# Substitutions in an antibody Fv modelled against ribosomal protein bS20

The target was the bacterial small ribosomal subunit protein bS20.

Target sequence: MANTFSALKRARQAKTRTMFNQRRKSRLRHAIRKLRRLLESKDIEGAKALLPQTFSIIDRAAKWGIIKKNTAARYKSRLTHRLNALSSKAA

Starting Fv, numbered sequentially along each chain: VH: QVQLVQSGAEVKKPGASVKVSCKASGYTFTSYEMHWVRQAPGQRLEWMGDIFPEIGLTGYNQKFKGRVTITRDTSASTAYMELSSLRSEDTAVYYCARYFLGSFDSWGQGTLVTVSS VL: DIVMTQSPLSLPVTPGEPASISCRSRQSLDDDDDDGDLAWYLQKPGQSPQLLIYKVSNRASGVPDRFSGSGSGTDFTLKISRVEAEDVGVYYCFQSFDDPFTFGGGTKLEIK

All structures and binding outcomes described here were predicted by computation, and none was measured.

## CDR-L1 and CDR-H3 near target Lys25 and Arg29

Where light-chain Asp37→Leu was made in the starting design, predicted affinity was essentially preserved. This CDR-L1 aspartate had no stable contact with the target, and the leucine only grazed target Arg29. Light-chain Asp35 gained salt bridges to target Lys25 and Arg29, while light-chain Asp33 lost one to target Arg74, so the changes may have offset each other. The starting design remained the running best.

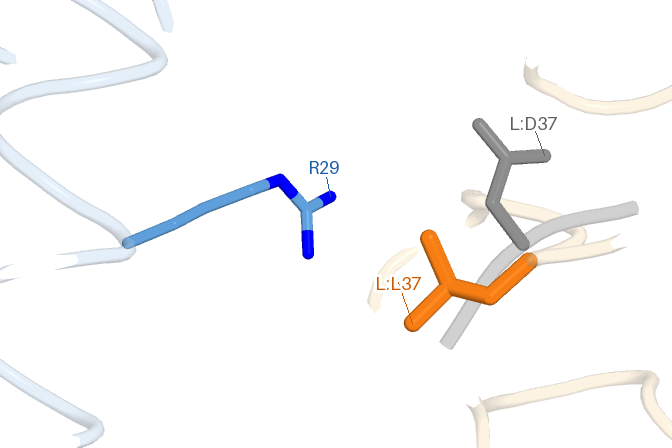
Light-chain Asp37→Leu beside target Arg29, with the old side chain in gray, the new one in orange and target residues in blue. In every panel, a dashed line is a polar contact in that particular model; a bond that most other predictions lack is treated as absent in the text.

Heavy-chain Leu101→Asp was predicted to be favorable for binding. Like the leucine, the new CDR-H3 aspartate lay against target Gln22, Lys25 and Ser26, but it brought a negative charge to a helix rich in lysine and arginine, which probably explained the gain. Light-chain Asp33 left target Thr71 and Arg74 and joined light-chain Asp35 in new salt bridges to target Lys25, and heavy-chain Glu33 gained a hydrogen bond to target His30. This variant became the running best.

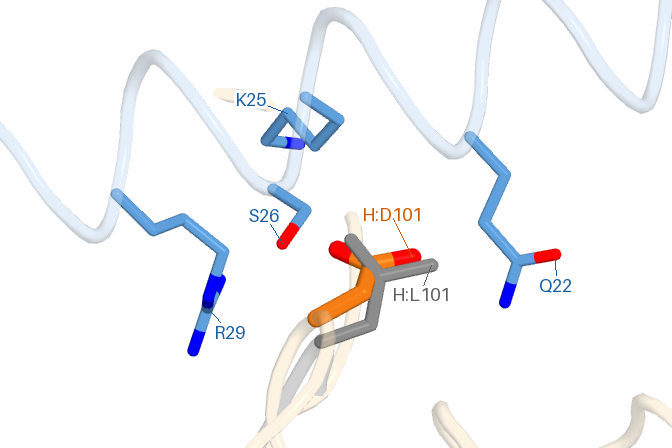
Heavy-chain Leu101→Asp with target Gln22, Lys25, Ser26 and Arg29.

Within the running best, heavy-chain Phe100→Leu greatly decreased predicted affinity for the target. The CDR-H3 phenylalanine had rested on target Gln22 and Ser26, whereas the leucine made only a glancing contact with Ser26. The adjacent heavy-chain Asp101 also lost its packing on target Gln22 and Lys25. Leucine apparently gave up the broad surface of the ring without offering another interaction in return, and it was not kept.

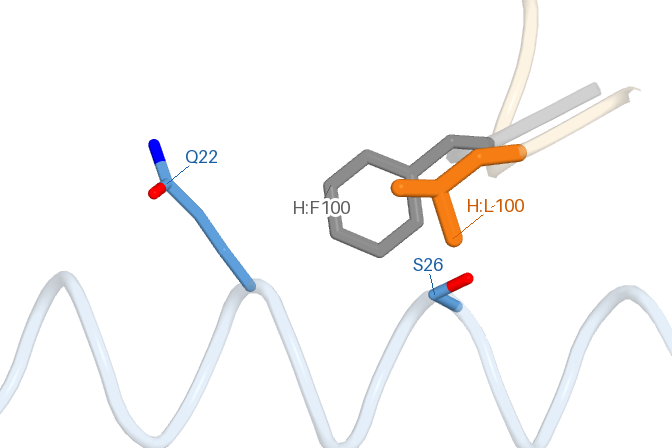
Heavy-chain Phe100→Leu with target Gln22 and Ser26.

Where light-chain Ser96→Ala was made, modelled affinity fell. The CDR-L3 serine had only brushed target Arg29, and the alanine had no stable contact, so the direct change explained little. However, light-chain Asp33 and Asp35 both lost their salt bridges to target Lys25, and heavy-chain Asp101 no longer packed on target Gln22. The hydroxyl may have helped to position the neighboring loops. Serine was retained.

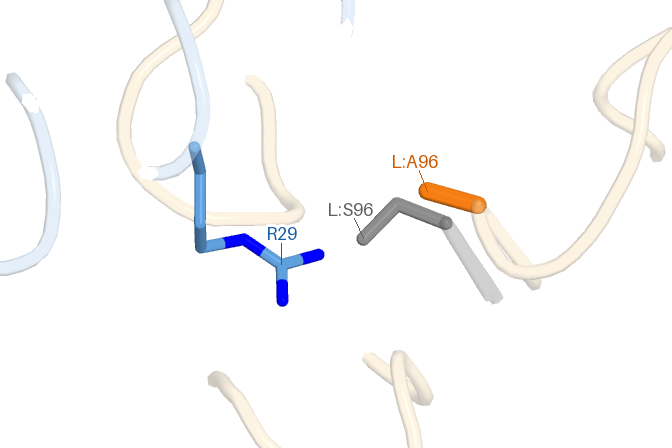
Light-chain Ser96→Ala near target Arg29.

Heavy-chain Gly102→Glu was unfavorable for predicted binding. The CDR-H3 glycine had scarcely reached target Arg29, while the glutamate packed against it and formed a salt bridge. That contact came with losses earlier in the loop: heavy-chain Phe100 and Asp101 left target Gln22, and Asp101 also left target Lys25. Glycine allows tight packing and unusual backbone angles, so a long side chain may have displaced the loop despite its suitable charge. The running best was unchanged.

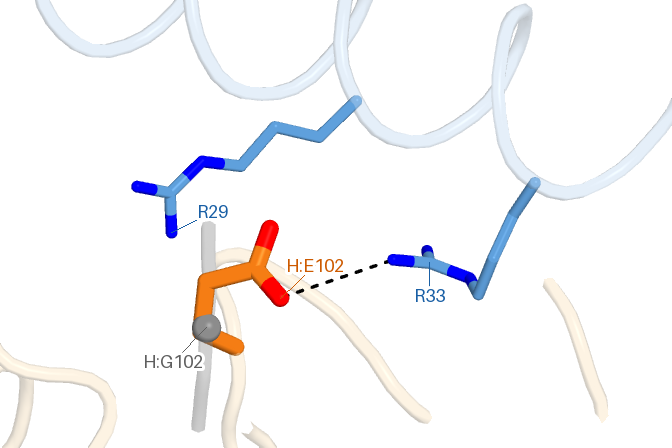
Heavy-chain Gly102→Glu with target Arg29 and Arg33.

## CDR-L3, CDR-H3 and CDR-L1 along the basic helix

Within the Fv, light-chain Phe101→Glu sharply decreased predicted affinity. The CDR-L3 phenylalanine had packed against target Arg33. The glutamate variant could not be placed on the target with confidence, so its contacts could not be interpreted. Aromatic rings pair well with the flat, charged end of arginine, and this one may also have supported the junction of the two variable domains, a role that a carboxylate would fill poorly. Phenylalanine was kept.

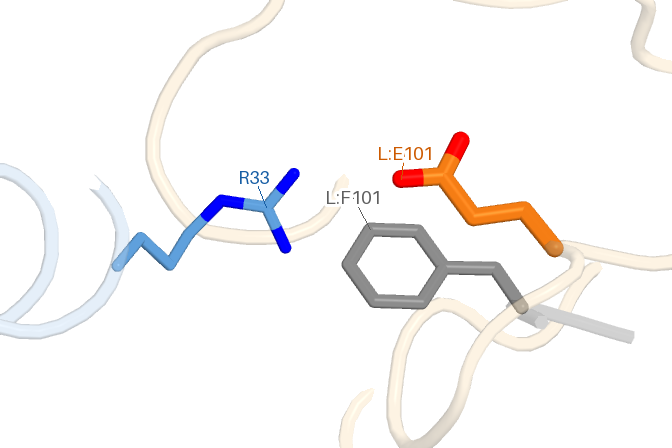
Light-chain Phe101→Glu with target Arg33.

Where heavy-chain Phe100→Asn was made, predicted affinity held about level. A hydrogen bond to target Ser26 replaced the packing of the ring on target Gln22 and Ser26. As in the leucine variant, heavy-chain Asp101 left target Gln22 and Lys25, but this time it gained packing on target Arg29, and light-chain Asp33 met target Tyr75. The position thus seemed to accept either an aromatic surface or a polar partner for the serine, neither of which leucine supplied. The substitution was not carried forward.

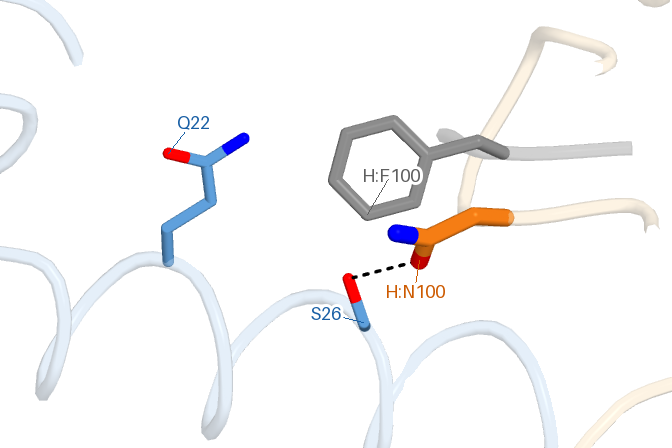
Heavy-chain Phe100→Asn with target Gln22 and Ser26.

Light-chain Asp35→Gln was computed to be unfavorable for binding. The CDR-L1 aspartate had formed a salt bridge with target Lys25, and the neutral glutamine found no lasting partner. Heavy-chain Asp101 also lost its packing on target Gln22 and Lys25, and heavy-chain Glu33 its hydrogen bond to target His30. Polarity without charge appeared insufficient at this position, and aspartate was retained.

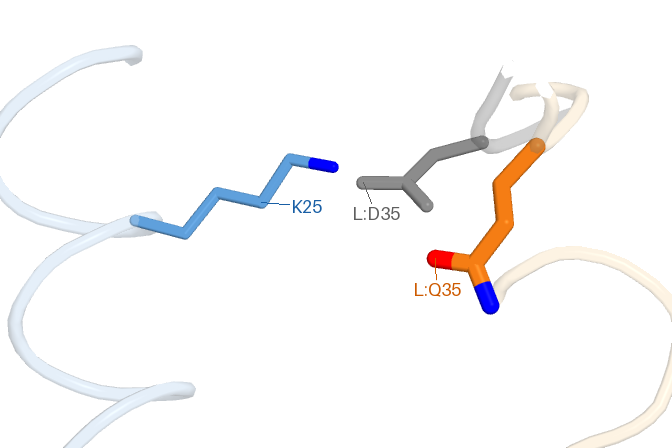
Light-chain Asp35→Gln with target Lys25.

Within the running best, which carried heavy-chain Asp101, light-chain Asp37→Leu greatly increased predicted affinity. In this background the aspartate had formed a salt bridge with target Arg29, and the leucine packed against that arginine instead. Light-chain Asp35 gained a salt bridge to it, heavy-chain Tyr99 packed on it, and light-chain Asp32 gained a backbone hydrogen bond to target Arg74.

The same substitution had been neutral in the starting design, so its predicted benefit depended on the aspartate in CDR-H3. One interpretation is that the added carboxylate made the charge at light-chain position 37 redundant, leaving a nonpolar contact with the long arginine side chain more useful. This variant became the running best.

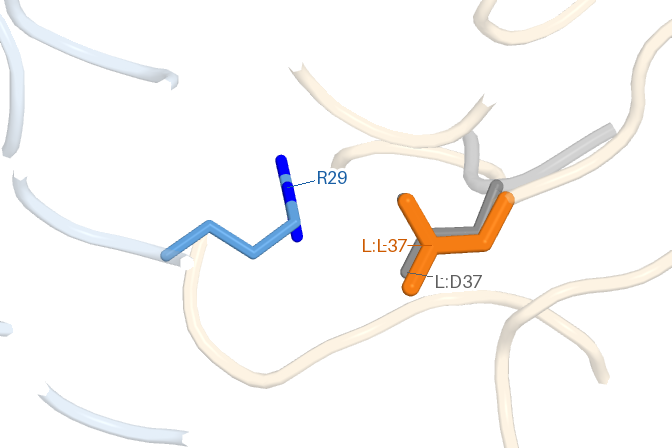
Light-chain Asp37→Leu with target Arg29.

Where light-chain Asp99→Tyr was made, expected affinity declined. The CDR-L3 aspartate had formed salt bridges to both target Arg33 and Arg37, although it also lay near the like charge of target Glu40. Tyrosine packed on Arg37 and hydrogen-bonded to it but did not engage Arg33, which also lost its salt bridge to heavy-chain Asp50. The two ion pairs at this position were probably worth more than the new contacts and the relief of repulsion. Aspartate was kept.

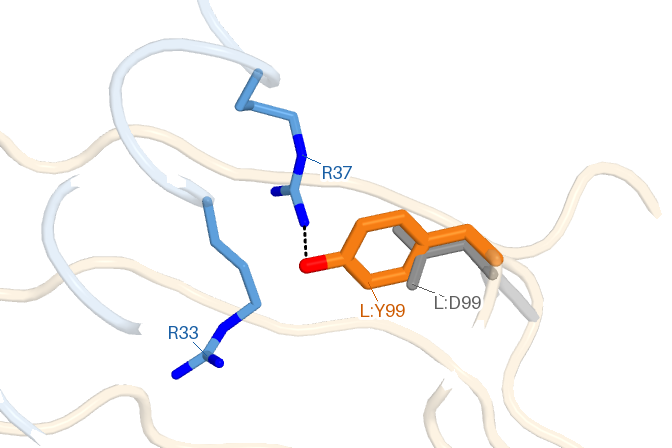
Light-chain Asp99→Tyr with target Arg33 and Arg37.

## The heavy-chain loops and the light-chain framework

Heavy-chain Ser31→Thr was predicted to be neutral for binding. Both side chains at this CDR-H1 position only skimmed target His30, and the sole contact gained elsewhere was packing of heavy-chain Glu33 on that histidine. An extra methyl group at the rim of the interface apparently had little to act on, and the running best stood.

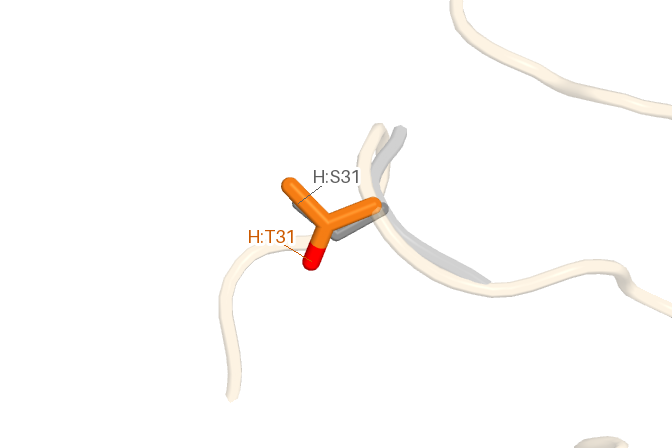
Heavy-chain Ser31→Thr, with no target residue close enough to be drawn.

Within the Fv, heavy-chain Phe52→Met strongly decreased modelled affinity. The CDR-H2 phenylalanine had packed against target His30, Arg33, Lys34 and Arg37, and the methionine reached the same residues. However, heavy-chain Thr58 lost its backbone hydrogen bond to target Arg37, and heavy-chain Tyr99 its packing on target Arg29. The contacts alone hardly accounted for so large a drop, but a flexible side chain may have been a poor substitute for a rigid ring among these basic residues. Methionine was not adopted.

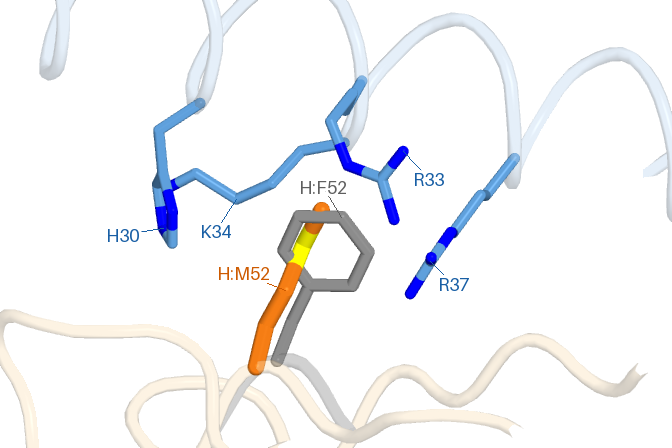
Heavy-chain Phe52→Met with target His30, Arg33, Lys34 and Arg37.

Where light-chain Tyr54→Pro was made, predicted affinity was largely unchanged. This framework tyrosine had packed on target Gln22 and hydrogen-bonded to it, whereas proline made no persistent contact. Heavy-chain Asp101 also lost its packing on that glutamine, while heavy-chain Glu33 gained packing on target His30. The contacts with target Gln22 therefore seemed to contribute little in this background. With no advantage for proline, tyrosine stayed.

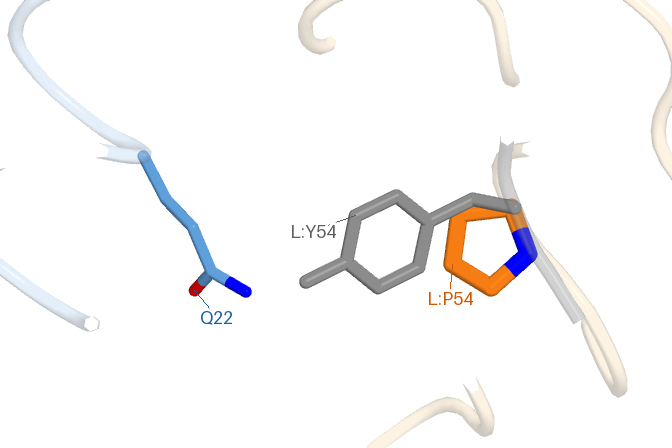
Light-chain Tyr54→Pro with target Gln22.

Heavy-chain Asp101→Phe was highly unfavorable for predicted binding. In the running best, the aspartate made a salt bridge to target Arg29 and a backbone hydrogen bond to target Ser26. Phenylalanine lost both, although it still packed on target Gln22, Lys25 and Ser26. In CDR-L1, light-chain Asp32 lost its contacts with target Arg74 and Tyr75, and light-chain Asp33 its salt bridge to target Lys25. Leucine, aspartate and phenylalanine had all covered the same patch, which suggested that a compact, charged side chain mattered more than hydrophobic area. Aspartate was retained.

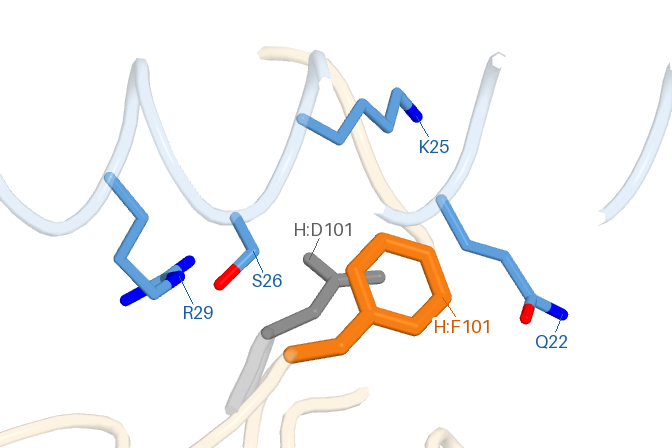
Heavy-chain Asp101→Phe with target Gln22, Lys25, Ser26 and Arg29.

Within the running best, heavy-chain Ser31→Asp did not appreciably alter predicted affinity. Like serine and threonine, the aspartate was only marginally in contact with target His30, and it formed no salt bridge. Elsewhere, light-chain Asp33 regained packing on target Thr71. Even against this basic target, a negative charge seemed to add little without a partner in reach, and it was not carried forward.

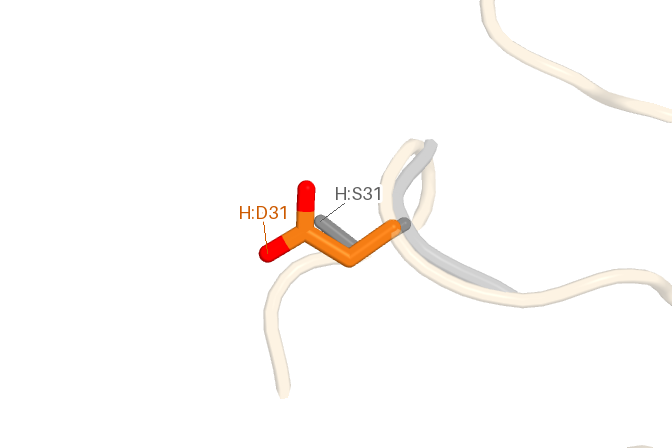
Heavy-chain Ser31→Asp, with no target residue near enough to be shown.

Where heavy-chain Phe52→Gln was made, computed affinity fell steeply. Glutamine kept the contact with target His30 but gave up those with target Arg33, Lys34 and Arg37. The backbone hydrogen bond from heavy-chain Thr58 to target Arg37 was again lost, along with some CDR-H3 packing on target Lys25 and Arg29. A flexible amide apparently could not reproduce the surface that the ring offered, and phenylalanine was kept.

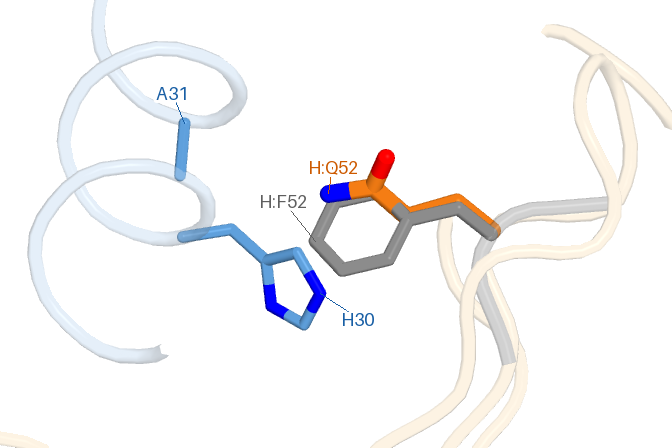
Heavy-chain Phe52→Gln with target His30 and Ala31, the old binder being superimposed on the new pose.

Heavy-chain Phe52→Ile was predicted to be strongly unfavorable for binding. The shorter, branched side chain packed on target His30 and Lys34 but missed target Arg33 and Arg37, and the heavy-chain Thr58 hydrogen bond and CDR-H3 packing were lost as with glutamine. Taken with the methionine variant, this suggested that the site needed the shape or aromatic character of phenylalanine and that hydrophobicity alone was insufficient. The running best was unchanged.

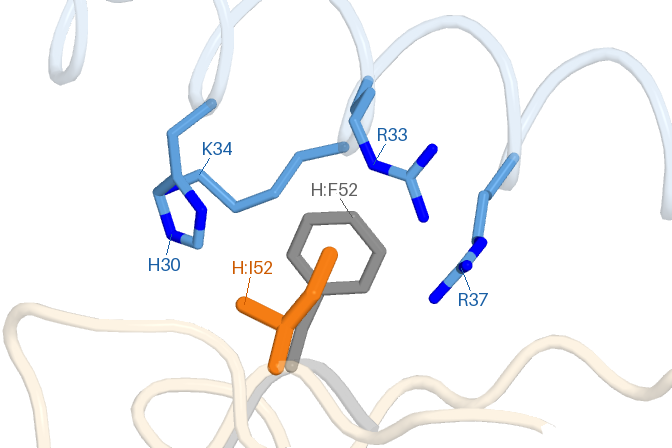
Heavy-chain Phe52→Ile with target His30, Arg33, Lys34 and Arg37.

Within the Fv, heavy-chain Tyr99→Leu left predicted affinity about the same. The CDR-H3 tyrosine had packed on target Arg29 and Arg33, whereas the leucine made only faint contact with target Ser26 and Arg33. The contacts did not explain this tolerance, although both arginines had several other partners in the running best. Not every ring beside an arginine was therefore essential. The substitution was not kept.

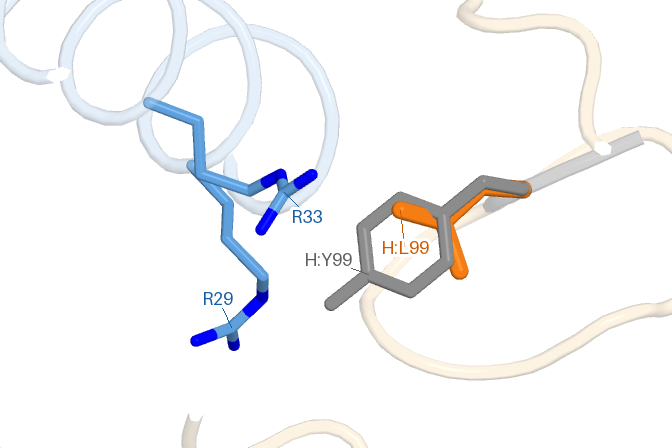
Heavy-chain Tyr99→Leu with target Arg29 and Arg33.

## The resulting interface

The best design overall carried heavy-chain Leu101→Asp + light-chain Asp37→Leu. It was predicted to bind far better than the starting design, and its interface was modelled with confidence.

Sequence of the best design: VH: QVQLVQSGAEVKKPGASVKVSCKASGYTFTSYEMHWVRQAPGQRLEWMGDIFPEIGLTGYNQKFKGRVTITRDTSASTAYMELSSLRSEDTAVYYCARYFDGSFDSWGQGTLVTVSS VL: DIVMTQSPLSLPVTPGEPASISCRSRQSLDDDDDDGLLAWYLQKPGQSPQLLIYKVSNRASGVPDRFSGSGSGTDFTLKISRVEAEDVGVYYCFQSFDDPFTFGGGTKLEIK

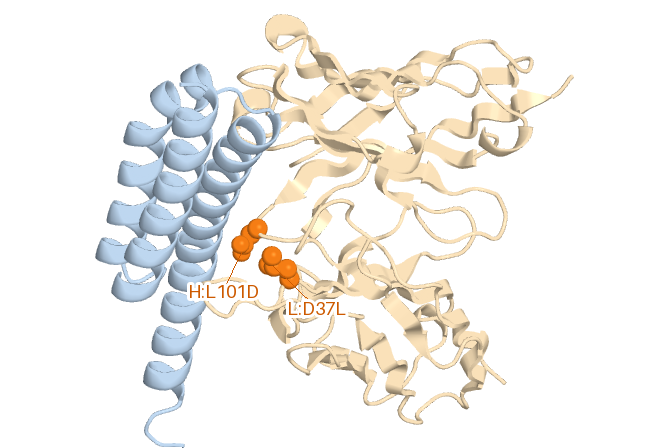
The whole final complex, with the target in pale blue, the binder in pale orange and the side chains that differ from the start as orange spheres.

The predictions favored a binder that met the basic helical face from target Lys25 to Arg37 with well-placed carboxylates and nonpolar packing. Around target Lys25 and Arg29, they favored aspartate at heavy-chain 101 and light-chain 35, with leucine at light-chain 37 once the heavy-chain aspartate was present. Around target Arg33 and Arg37, they favored phenylalanine at heavy-chain 52 and light-chain 101 and aspartate at light-chain 99. Heavy-chain Glu33, Asp50 and Glu54 and light-chain Asp31, Asp32 and Asp33 supplied further salt bridges but were never varied.

Heavy-chain 100 accepted phenylalanine or asparagine, while heavy-chain 31 and 99 and light-chain 54 tolerated the substitutions tried. The predictions argued against replacing the ring at heavy-chain 52, placing leucine at heavy-chain 100 or a hydrophobic residue at heavy-chain 101, and removing the charge at light-chain 35 or 99 or the hydroxyl of light-chain Ser96. They also argued against adding acidic residues indiscriminately, since glutamate lowered predicted affinity in place of either heavy-chain Gly102 or light-chain Phe101.